# Designing a minibinder against RL22 from Hepatospora eriocheir

The starting design was a 69-residue minibinder that lay against its target, RL22 from Hepatospora eriocheir, mainly through its second helix.

Target sequence: MSNSEVLNQNDERTFTVNFKNQVEDGLITSQSLIDFLKDKVKIRNRKEVAMNEIAYVDNETGINIVTKRENLHKQNLKKYLQRFLKTKGYGQFCRVSGDGSDLIEFQYRNVQQEETNEQ

Starting binder sequence: NPDKPFKEPVRLEIPMGSKVMVVEGRSANALAADLRSKHKAAMARGDDLEDAMIALIRGKQIIERLRRQ

The predicted pose of the binder on its target:
């Protein structure tokens, strides 16, 4: 069941943010991201408006973000997500990926490989 | 679900700045679990965040290579 069924579906957009690897590695939790977004996201420069018009759904290894299309564009959401990662100290190690859909994923950046003894 | 044991236990020595993160296991899944444990322990000790993150990511890359073997 989708929480978005209560809202006007032609006007609505649902973003999905996945970060299973980061949850398993103990780096972030879905709740910590939701708390950050509730604290930082504004609509028409008003946090109160964002609190009333954006629904956050906790999926344990990710979240859903449900709001009207006019309230939140993908590029703005990606900027908030990048800021979250930077605030946690993970900016150099994680990137926010998204290929033009409403699906967004955190991905580990490549690090320079060094020789490692595998015994 | 192929969590087959390795023929011999595997021990990885992953550089972590001036230190070494030692990750051990008898299977790829055991290595992955130990990697997560060792990273959490490094953070709890107050080891450098950047060094510990680099070790974590390198460890994941090594384990993925071993899964393909």
């Amino acid at each position: 069941m989708s929480n978005s069924e209560v809202l006007n579906q032609n006007d609505e957009r649902t973003f999905t943010v996945n970060f299973k690897n980061q949850v398993e590695d103990g780096l972030i939790t879905s709740q910590s991201l939701i708390d950050f977004l509730k604290d930082k996201v504004k609509i028409r420069n008003r946090k109160e408006v964002a609190m009333n018009e954006i629904a956050y759904v906790d999926n344990e290894t990710g979240i859903n973000i449900v709001t009207k299309r006019e309230n939140l564009h993908k590029q703005n959401l990606k900027k908030y997500l990048q800021r979250f990662l930077k605030t946690k100290g993970y900016g150099q190690f994680c990137r926010v990926s998204g290929d033009g859909s409403d699906l967004i994923e955190f991905q580990y950046r490549n690090v320079q490989q060094e020789e490692t003894n595998e015994q | 679900n192929p969590d087959k044991p390795f023929k011999e236990p595997v021990r990885l020595e992953i550089p972590m700045g001036s230190k070494v993160m030692v990750v051990e296991g008898r299977s790829a899944n055991a290595l992955a679990a130990d990697l997560r444990s060792k990273h959490k322990a490094a953070m709890a000790r107050g080891d450098d965040l950047e060094d510990a993150m680099i070790a974590l990511i390198r460890g994941k890359q090594i384990i993925e290579r071993l899964r393909r073997q």

On that helix, E50, M53, I54 and I57 gathered around target F93, with M53 also reaching target L27 and Y90, and I57 reaching target Y108 and V111. Binder L56 and K60, along with R36 from the first helix, met the acidic target residue D25. K60 also rested on target Y108, and R58 formed a salt bridge with target E114.

All structures and outcomes here come from computational prediction, and none has been tested experimentally. Each variant made one edit to the binder and was compared with the current lead, the best design up to that point.

## 1. K40→N

K40→N was predicted to impair binding. On the first helix, lysine had grazed target D25 and G26, whereas asparagine grazed only D25. A long, positive side chain probably suited this acidic neighbourhood better than a short, neutral one, and lysine stayed.

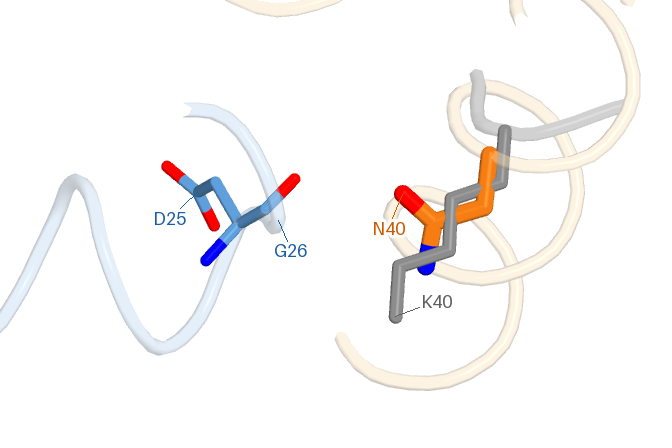
K40→N beside target D25 and G26, with the old side chain in gray, the new one in orange and target residues in blue. Only one of the repeated predictions is pictured each time, with dashes for its possible hydrogen bonds; only those that persist from model to model count as bonds in the text.

## 2. Q61→N

Shortening the second helix's glutamine with Q61→N gave a far poorer predicted binder. Glutamine had only brushed target N110, V111 and Q113, yet the variant could not be placed reliably on the target. Such light contacts do not explain the loss, though asparagine's weaker preference for helices may have contributed.

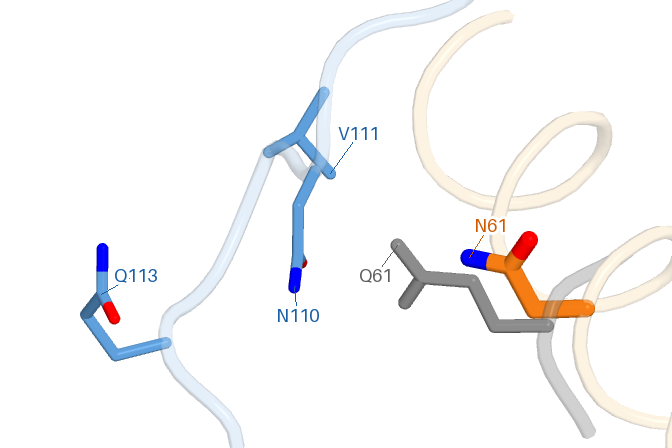
Q61→N with target N110, V111 and Q113.

## 3. K60→I

K60→I was predicted to be very harmful. Lysine had done two jobs from the second helix, pairing its charged tip with target D25 and laying its hydrocarbon stem against target Y108. Isoleucine offers neither the charge nor the reach, which may be why no dependable binding arrangement emerged.

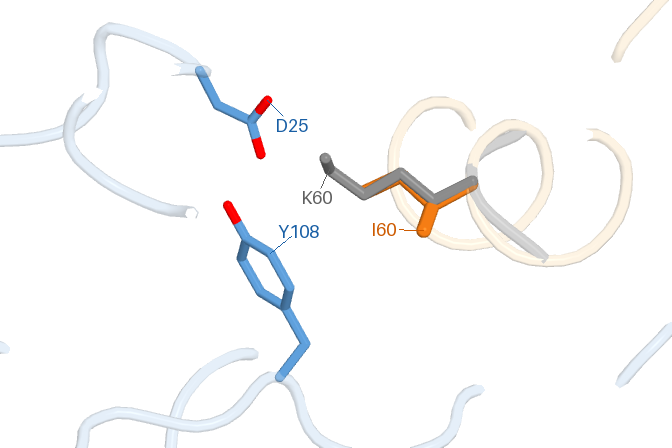
K60→I near target D25 and Y108, with the variant overlaid on the earlier design's pose.

## 4. R58→Q

With R58→Q, the design was predicted to bind more tightly. Arginine on the second helix had formed a salt bridge with target E114, while glutamine made only glancing contact along the target loop from V111 to E114. The contacts do not account for the gain, but they show that a modelled salt bridge can be dispensable. This variant became the current lead.

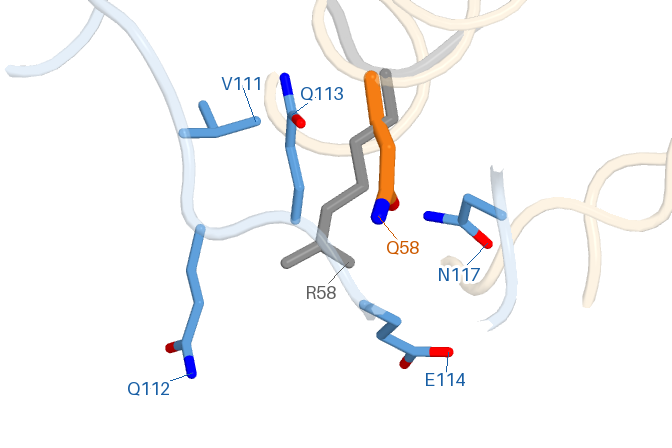
R58→Q alongside target V111, Q112, Q113, E114 and N117.

## 5. I54→K

I54→K left predicted binding about the same. Lysine leaned on target F93 as isoleucine had, presumably using the nonpolar part of its side chain. Farther along the second helix, binder Q61 gained a hydrogen bond to target N110, without a net benefit. The current lead kept isoleucine.

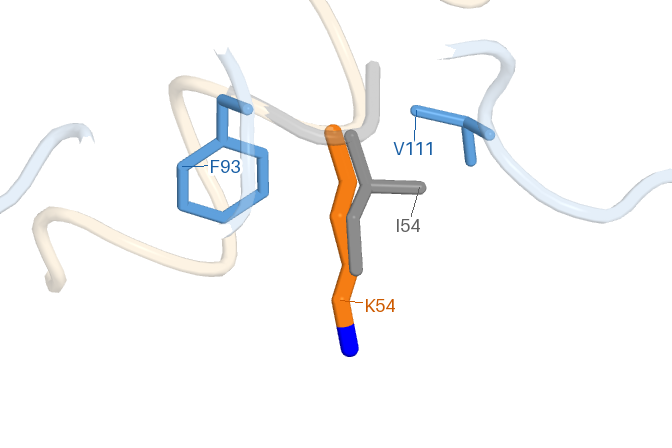
I54→K next to target F93 and V111.

## 6. H39→F

H39→F was predicted to improve binding. Histidine on the first helix had skimmed target D25 and L27, whereas phenylalanine settled against L27, a natural partner for a nonpolar ring. Binder R36 gained salt bridges to target E24 and D25 and a hydrogen bond to the E24 backbone, although binder M53 lost contact with target Y90.

The ring may have seated the helix so that R36 could engage the acidic patch. The current lead now carried both F39 and Q58.

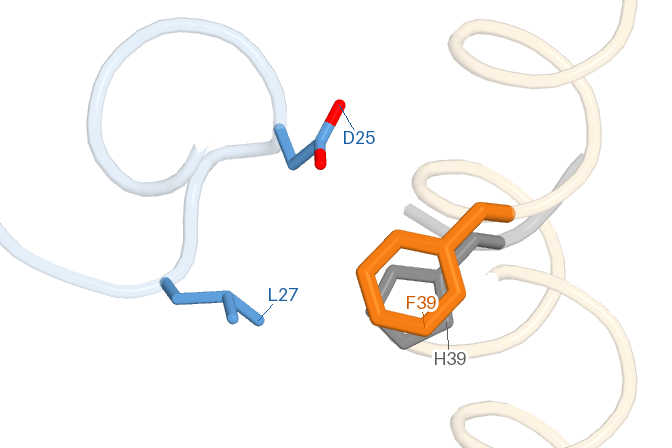
H39→F with target D25 and L27.

## 7. I54→K

Tried again with F39 present, I54→K made no real difference to predicted binding. Both side chains now only brushed target F93 and V111, suggesting a peripheral position. Contacts appeared elsewhere, joining binder P15, Q58 and R65 to target E115, T116 and E118 respectively, but the edit was not adopted.

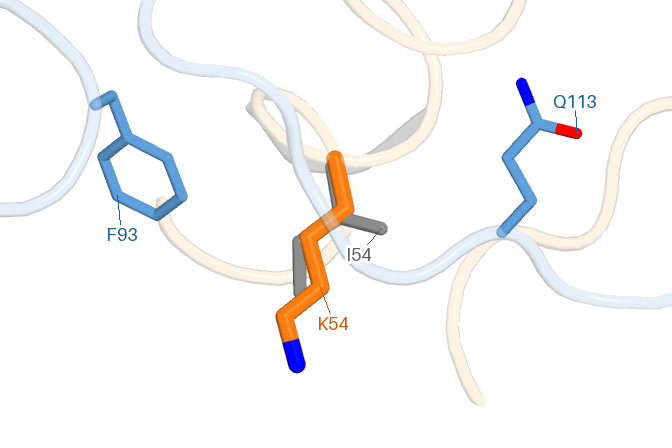
I54→K near target F93 and Q113.

## 8. R26→L

R26→L was predicted to be harmless but brought no gain. Neither arginine nor leucine in this binder loop made lasting contact with the target, which probably explains why such a large change in chemistry mattered so little. Arginine stayed.

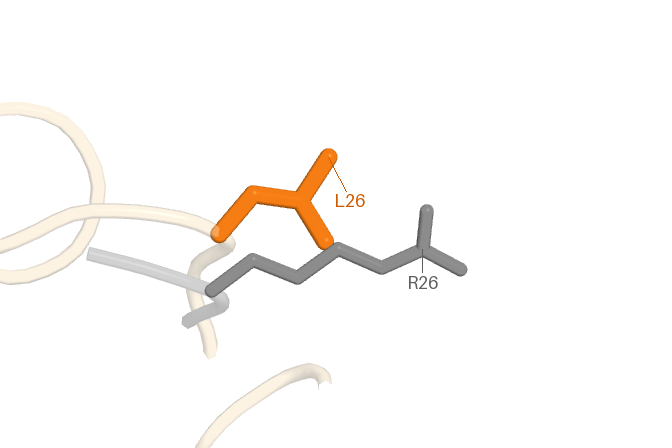
R26→L, with no target residue close enough to be drawn.

## 9. L56→V

The L56→V variant was predicted to bind much more weakly. Leucine on the second helix had nestled against target D25, and with valine the model found no convincing placement. Although both are hydrophobic, valine is shorter and branches next to the backbone, which helices tolerate less well. Leucine's particular shape seemed to matter.

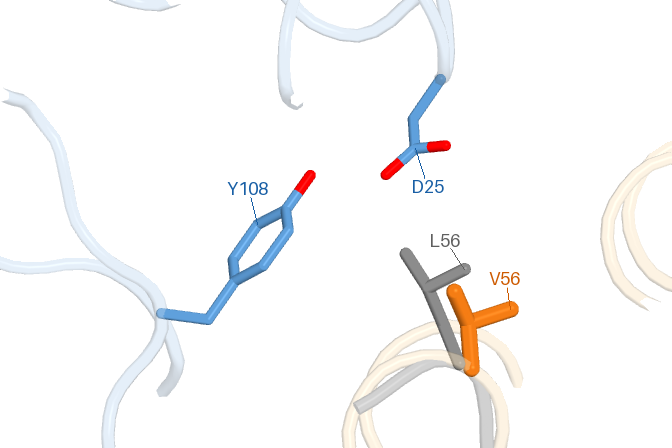
L56→V beside target D25 and Y108.

## 10. F39→N

F39→N was predicted to impair binding severely. The small, polar asparagine scarcely reached target L27, and binder R36 lost its salt bridges to target E24 and D25 along with its hydrogen bond to the E24 backbone. Binder M43 came into contact with L27 but did not compensate. This supported the idea that the ring helped position the first helix.

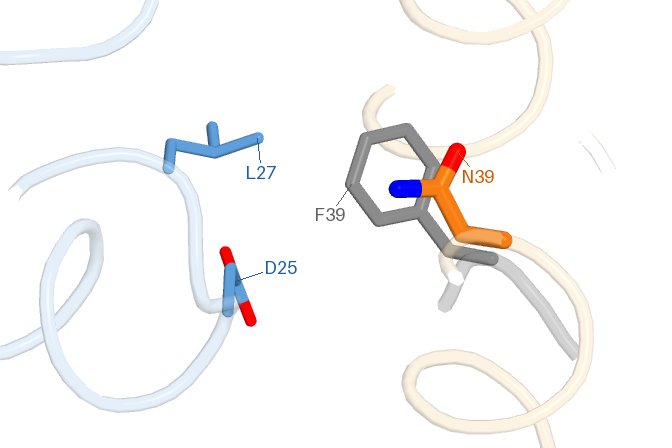
F39→N with target D25 and L27.

## 11. L49→R

Predicted binding was essentially unchanged by L49→R. Leucine on the second helix had rested on target Y90. Arginine preserved that contact and added hydrogen bonds to Y90 and the backbone of target K88, while binder M53 lost touch with target Y108. New hydrogen bonds replace bonds to water, which may explain the lack of gain. Leucine was retained.

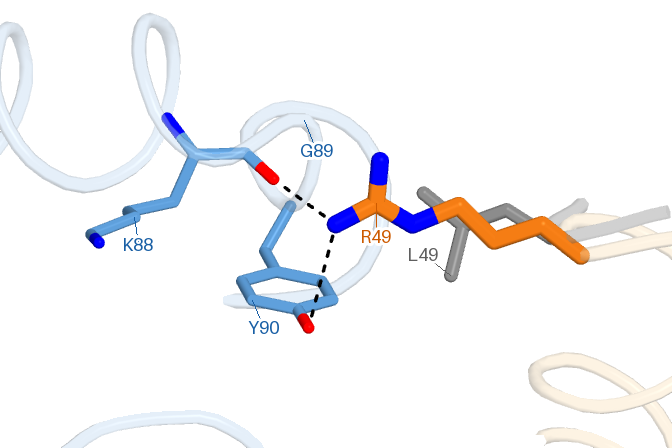
L49→R near target K88, G89 and Y90.

## 12. M53→F

M53→F produced a much poorer predicted binder. From the second helix, methionine had fitted among target L27, F93 and Y108. Phenylalanine kept L27 and F93 but met target Y90 in place of Y108, and binder L49 lost its own contact with Y90. A rigid ring probably fitted this hydrophobic patch less well than a flexible chain.

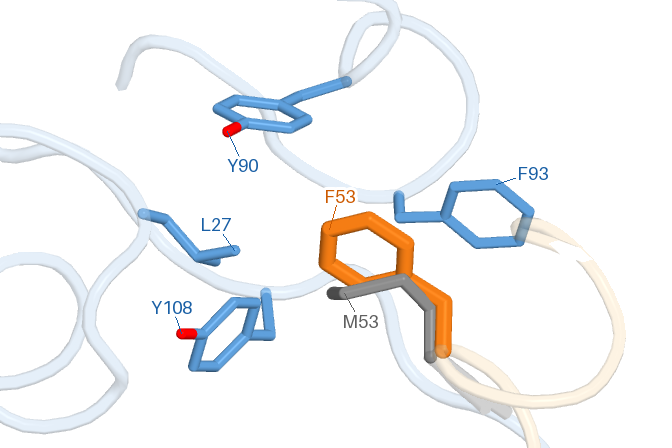
M53→F among target L27, Y90, F93 and Y108.

## 13. F39→A

Trimming the side chain with F39→A was predicted to be highly harmful. Alanine gave up the contact with target L27, and binder M43 again met that residue. Binder R36 lost its salt bridges to target E24 and D25, and binder M53 left target Y108. Since alanine is nonpolar and favors helices, the missing bulk was the likely problem.

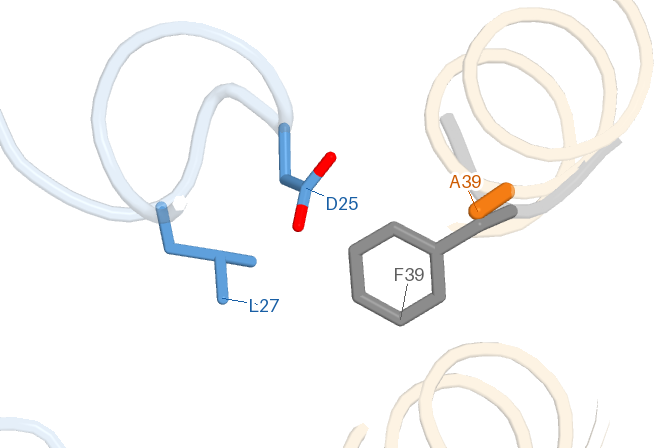
F39→A with target D25 and L27.

## 14. R36→N

R36→N was predicted to make the design bind far more weakly. Arginine on the first helix had lain against target E24 and D25 and formed salt bridges with both. Asparagine kept the hydrogen bond to the E24 backbone and made one to D25, but these apparently could not replace arginine's charge and length.

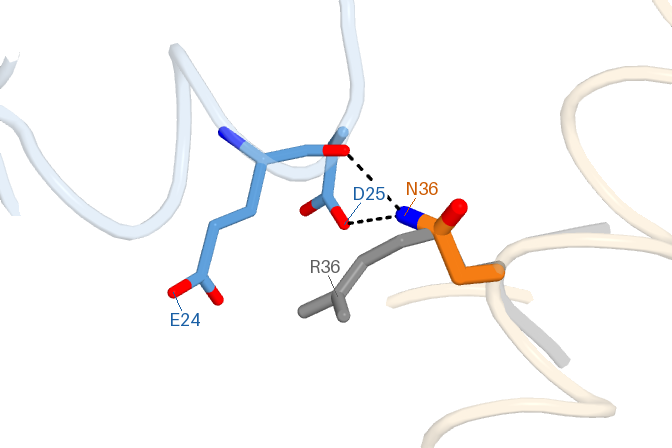
R36→N facing target E24 and D25.

## 15. I14→P

I14→P was predicted to impair binding greatly. Isoleucine in the binder's first strand had only grazed target T116, and proline made no lasting contact. That small change hardly explains the outcome. Proline lacks a backbone NH and restricts backbone angles, so it may have disturbed the strand and the binder's fold.

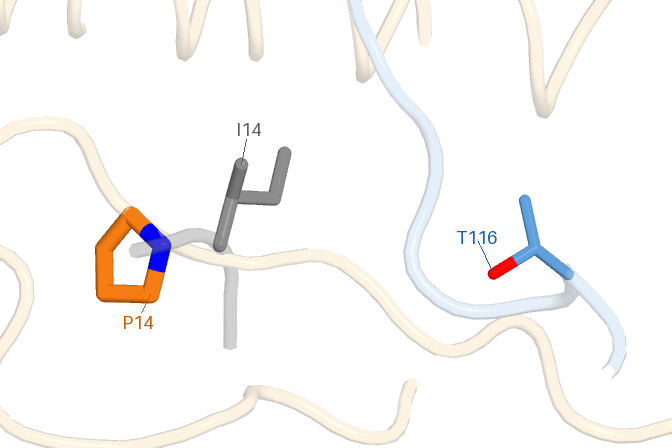
I14→P near target T116.

## 16. R11→H

R11→H had little effect on predicted binding. Arginine in the first strand had brushed N117 and Q119 at the target's C-terminal end. With histidine, the backbone formed a hydrogen bond to that of Q119, and binder R65 gained a salt bridge to target E118. Contacts with this possibly mobile tail seemed to count for little, and arginine remained.

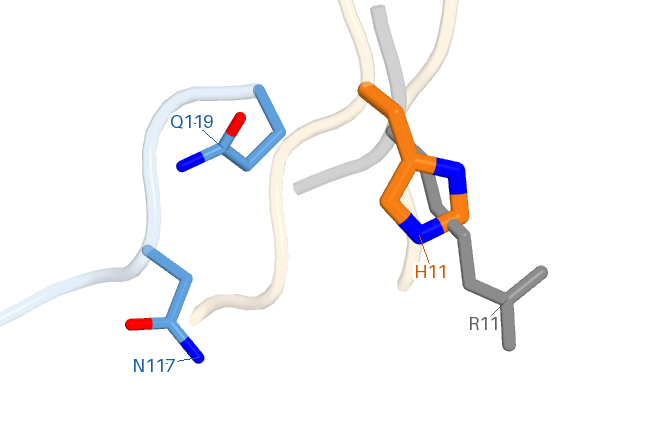
R11→H with target N117 and Q119.

## 17. P15→E

The P15→E variant was about as good a predicted binder as the current lead. Proline in the first strand had lightly touched target T116, and glutamate lightly touched target E114 instead. The contact was probably too loose for the added negative charge to matter, and the edit was not kept.

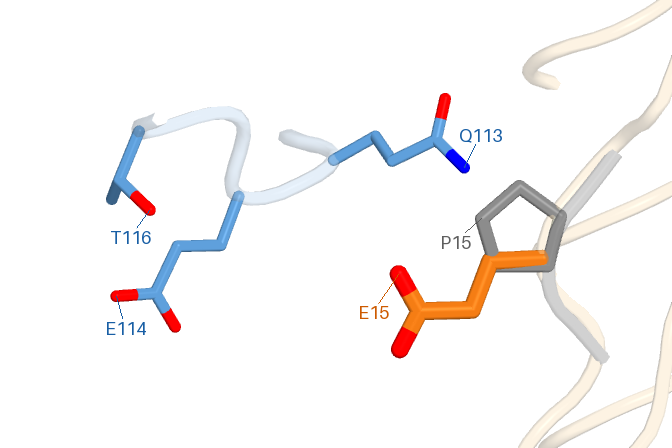
P15→E near target Q113, E114 and T116.

## 18. R36→H

R36→H yielded a substantially poorer predicted binder. Histidine still lay against target E24 and D25 and hydrogen-bonded to the E24 backbone, but the salt bridges vanished. Binder K40 also lost its hold on E24 and D25, and binder L49 left target Y90. Histidine is mostly neutral at physiological pH, so this result, like that for asparagine, pointed to a need for positive charge.

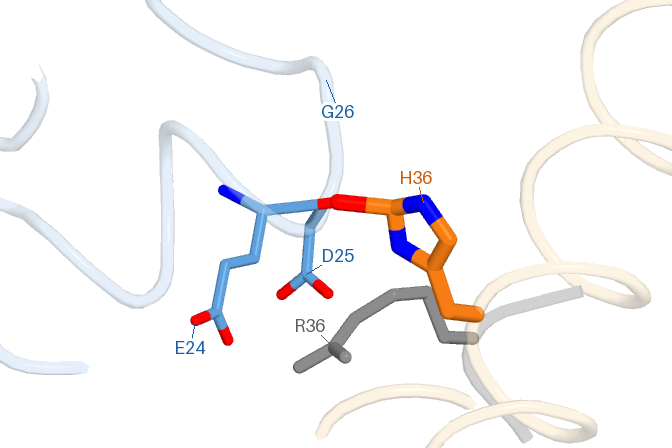
R36→H beside target E24, D25 and G26.

## 19. L56→R

L56→R was predicted to be severely harmful. Leucine had sat against target D25, so arginine might have offered a salt bridge, yet the variant had no reliable position on the target. With both smaller valine and larger, charged arginine faring badly, the site seemed to need a close nonpolar fit.

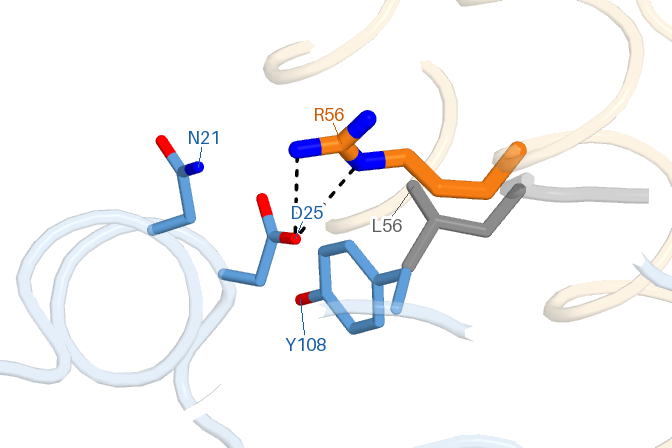
L56→R with target N21, D25 and Y108.

## The final design and what the target wants

The best design overall was variant 6, carrying R58→Q and H39→F. It was a far better predicted binder than the starting design, and its interface was modelled with confidence.

Final binder sequence: NPDKPFKEPVRLEIPMGSKVMVVEGRSANALAADLRSKFKAAMARGDDLEDAMIALIQGKQIIERLRRQ

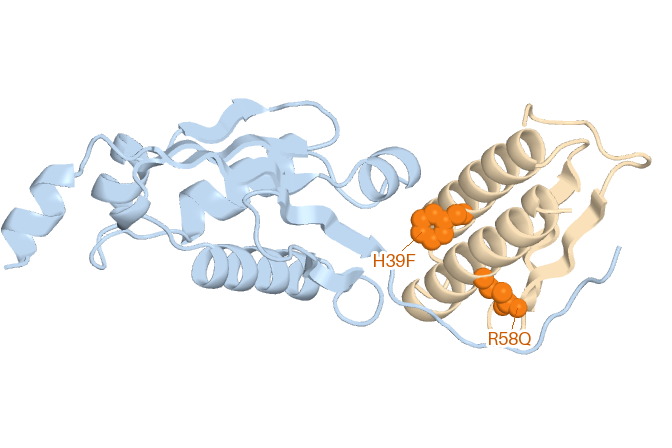
The whole final complex, with the target in pale blue, the binder in pale orange and side chains that differ from the start as orange spheres.

The predictions favored long, positive side chains around target E24 and D25, supplied by binder R36, K40 and K60. Beside them, they favored a large nonpolar ring at binder position 39 to cover target L27, and leucine at 56 against target D25.

On the hydrophobic patch, flexible M53 was preferred to phenylalanine among target L27, F93 and Y108. Binder I57 and E50 also met F93, though neither was varied. Toward the target's C-terminal loop, glutamine was favored at binder positions 58 and 61, for reasons the contacts left unclear.

Binder positions 11, 15, 26, 49 and 54 tolerated the edits tried, but added polar contacts at the margins brought no predicted gain. The predictions argued against removing the positive charges at the acidic patch, shrinking F39, reshaping M53 or L56, and placing proline at strand position 14.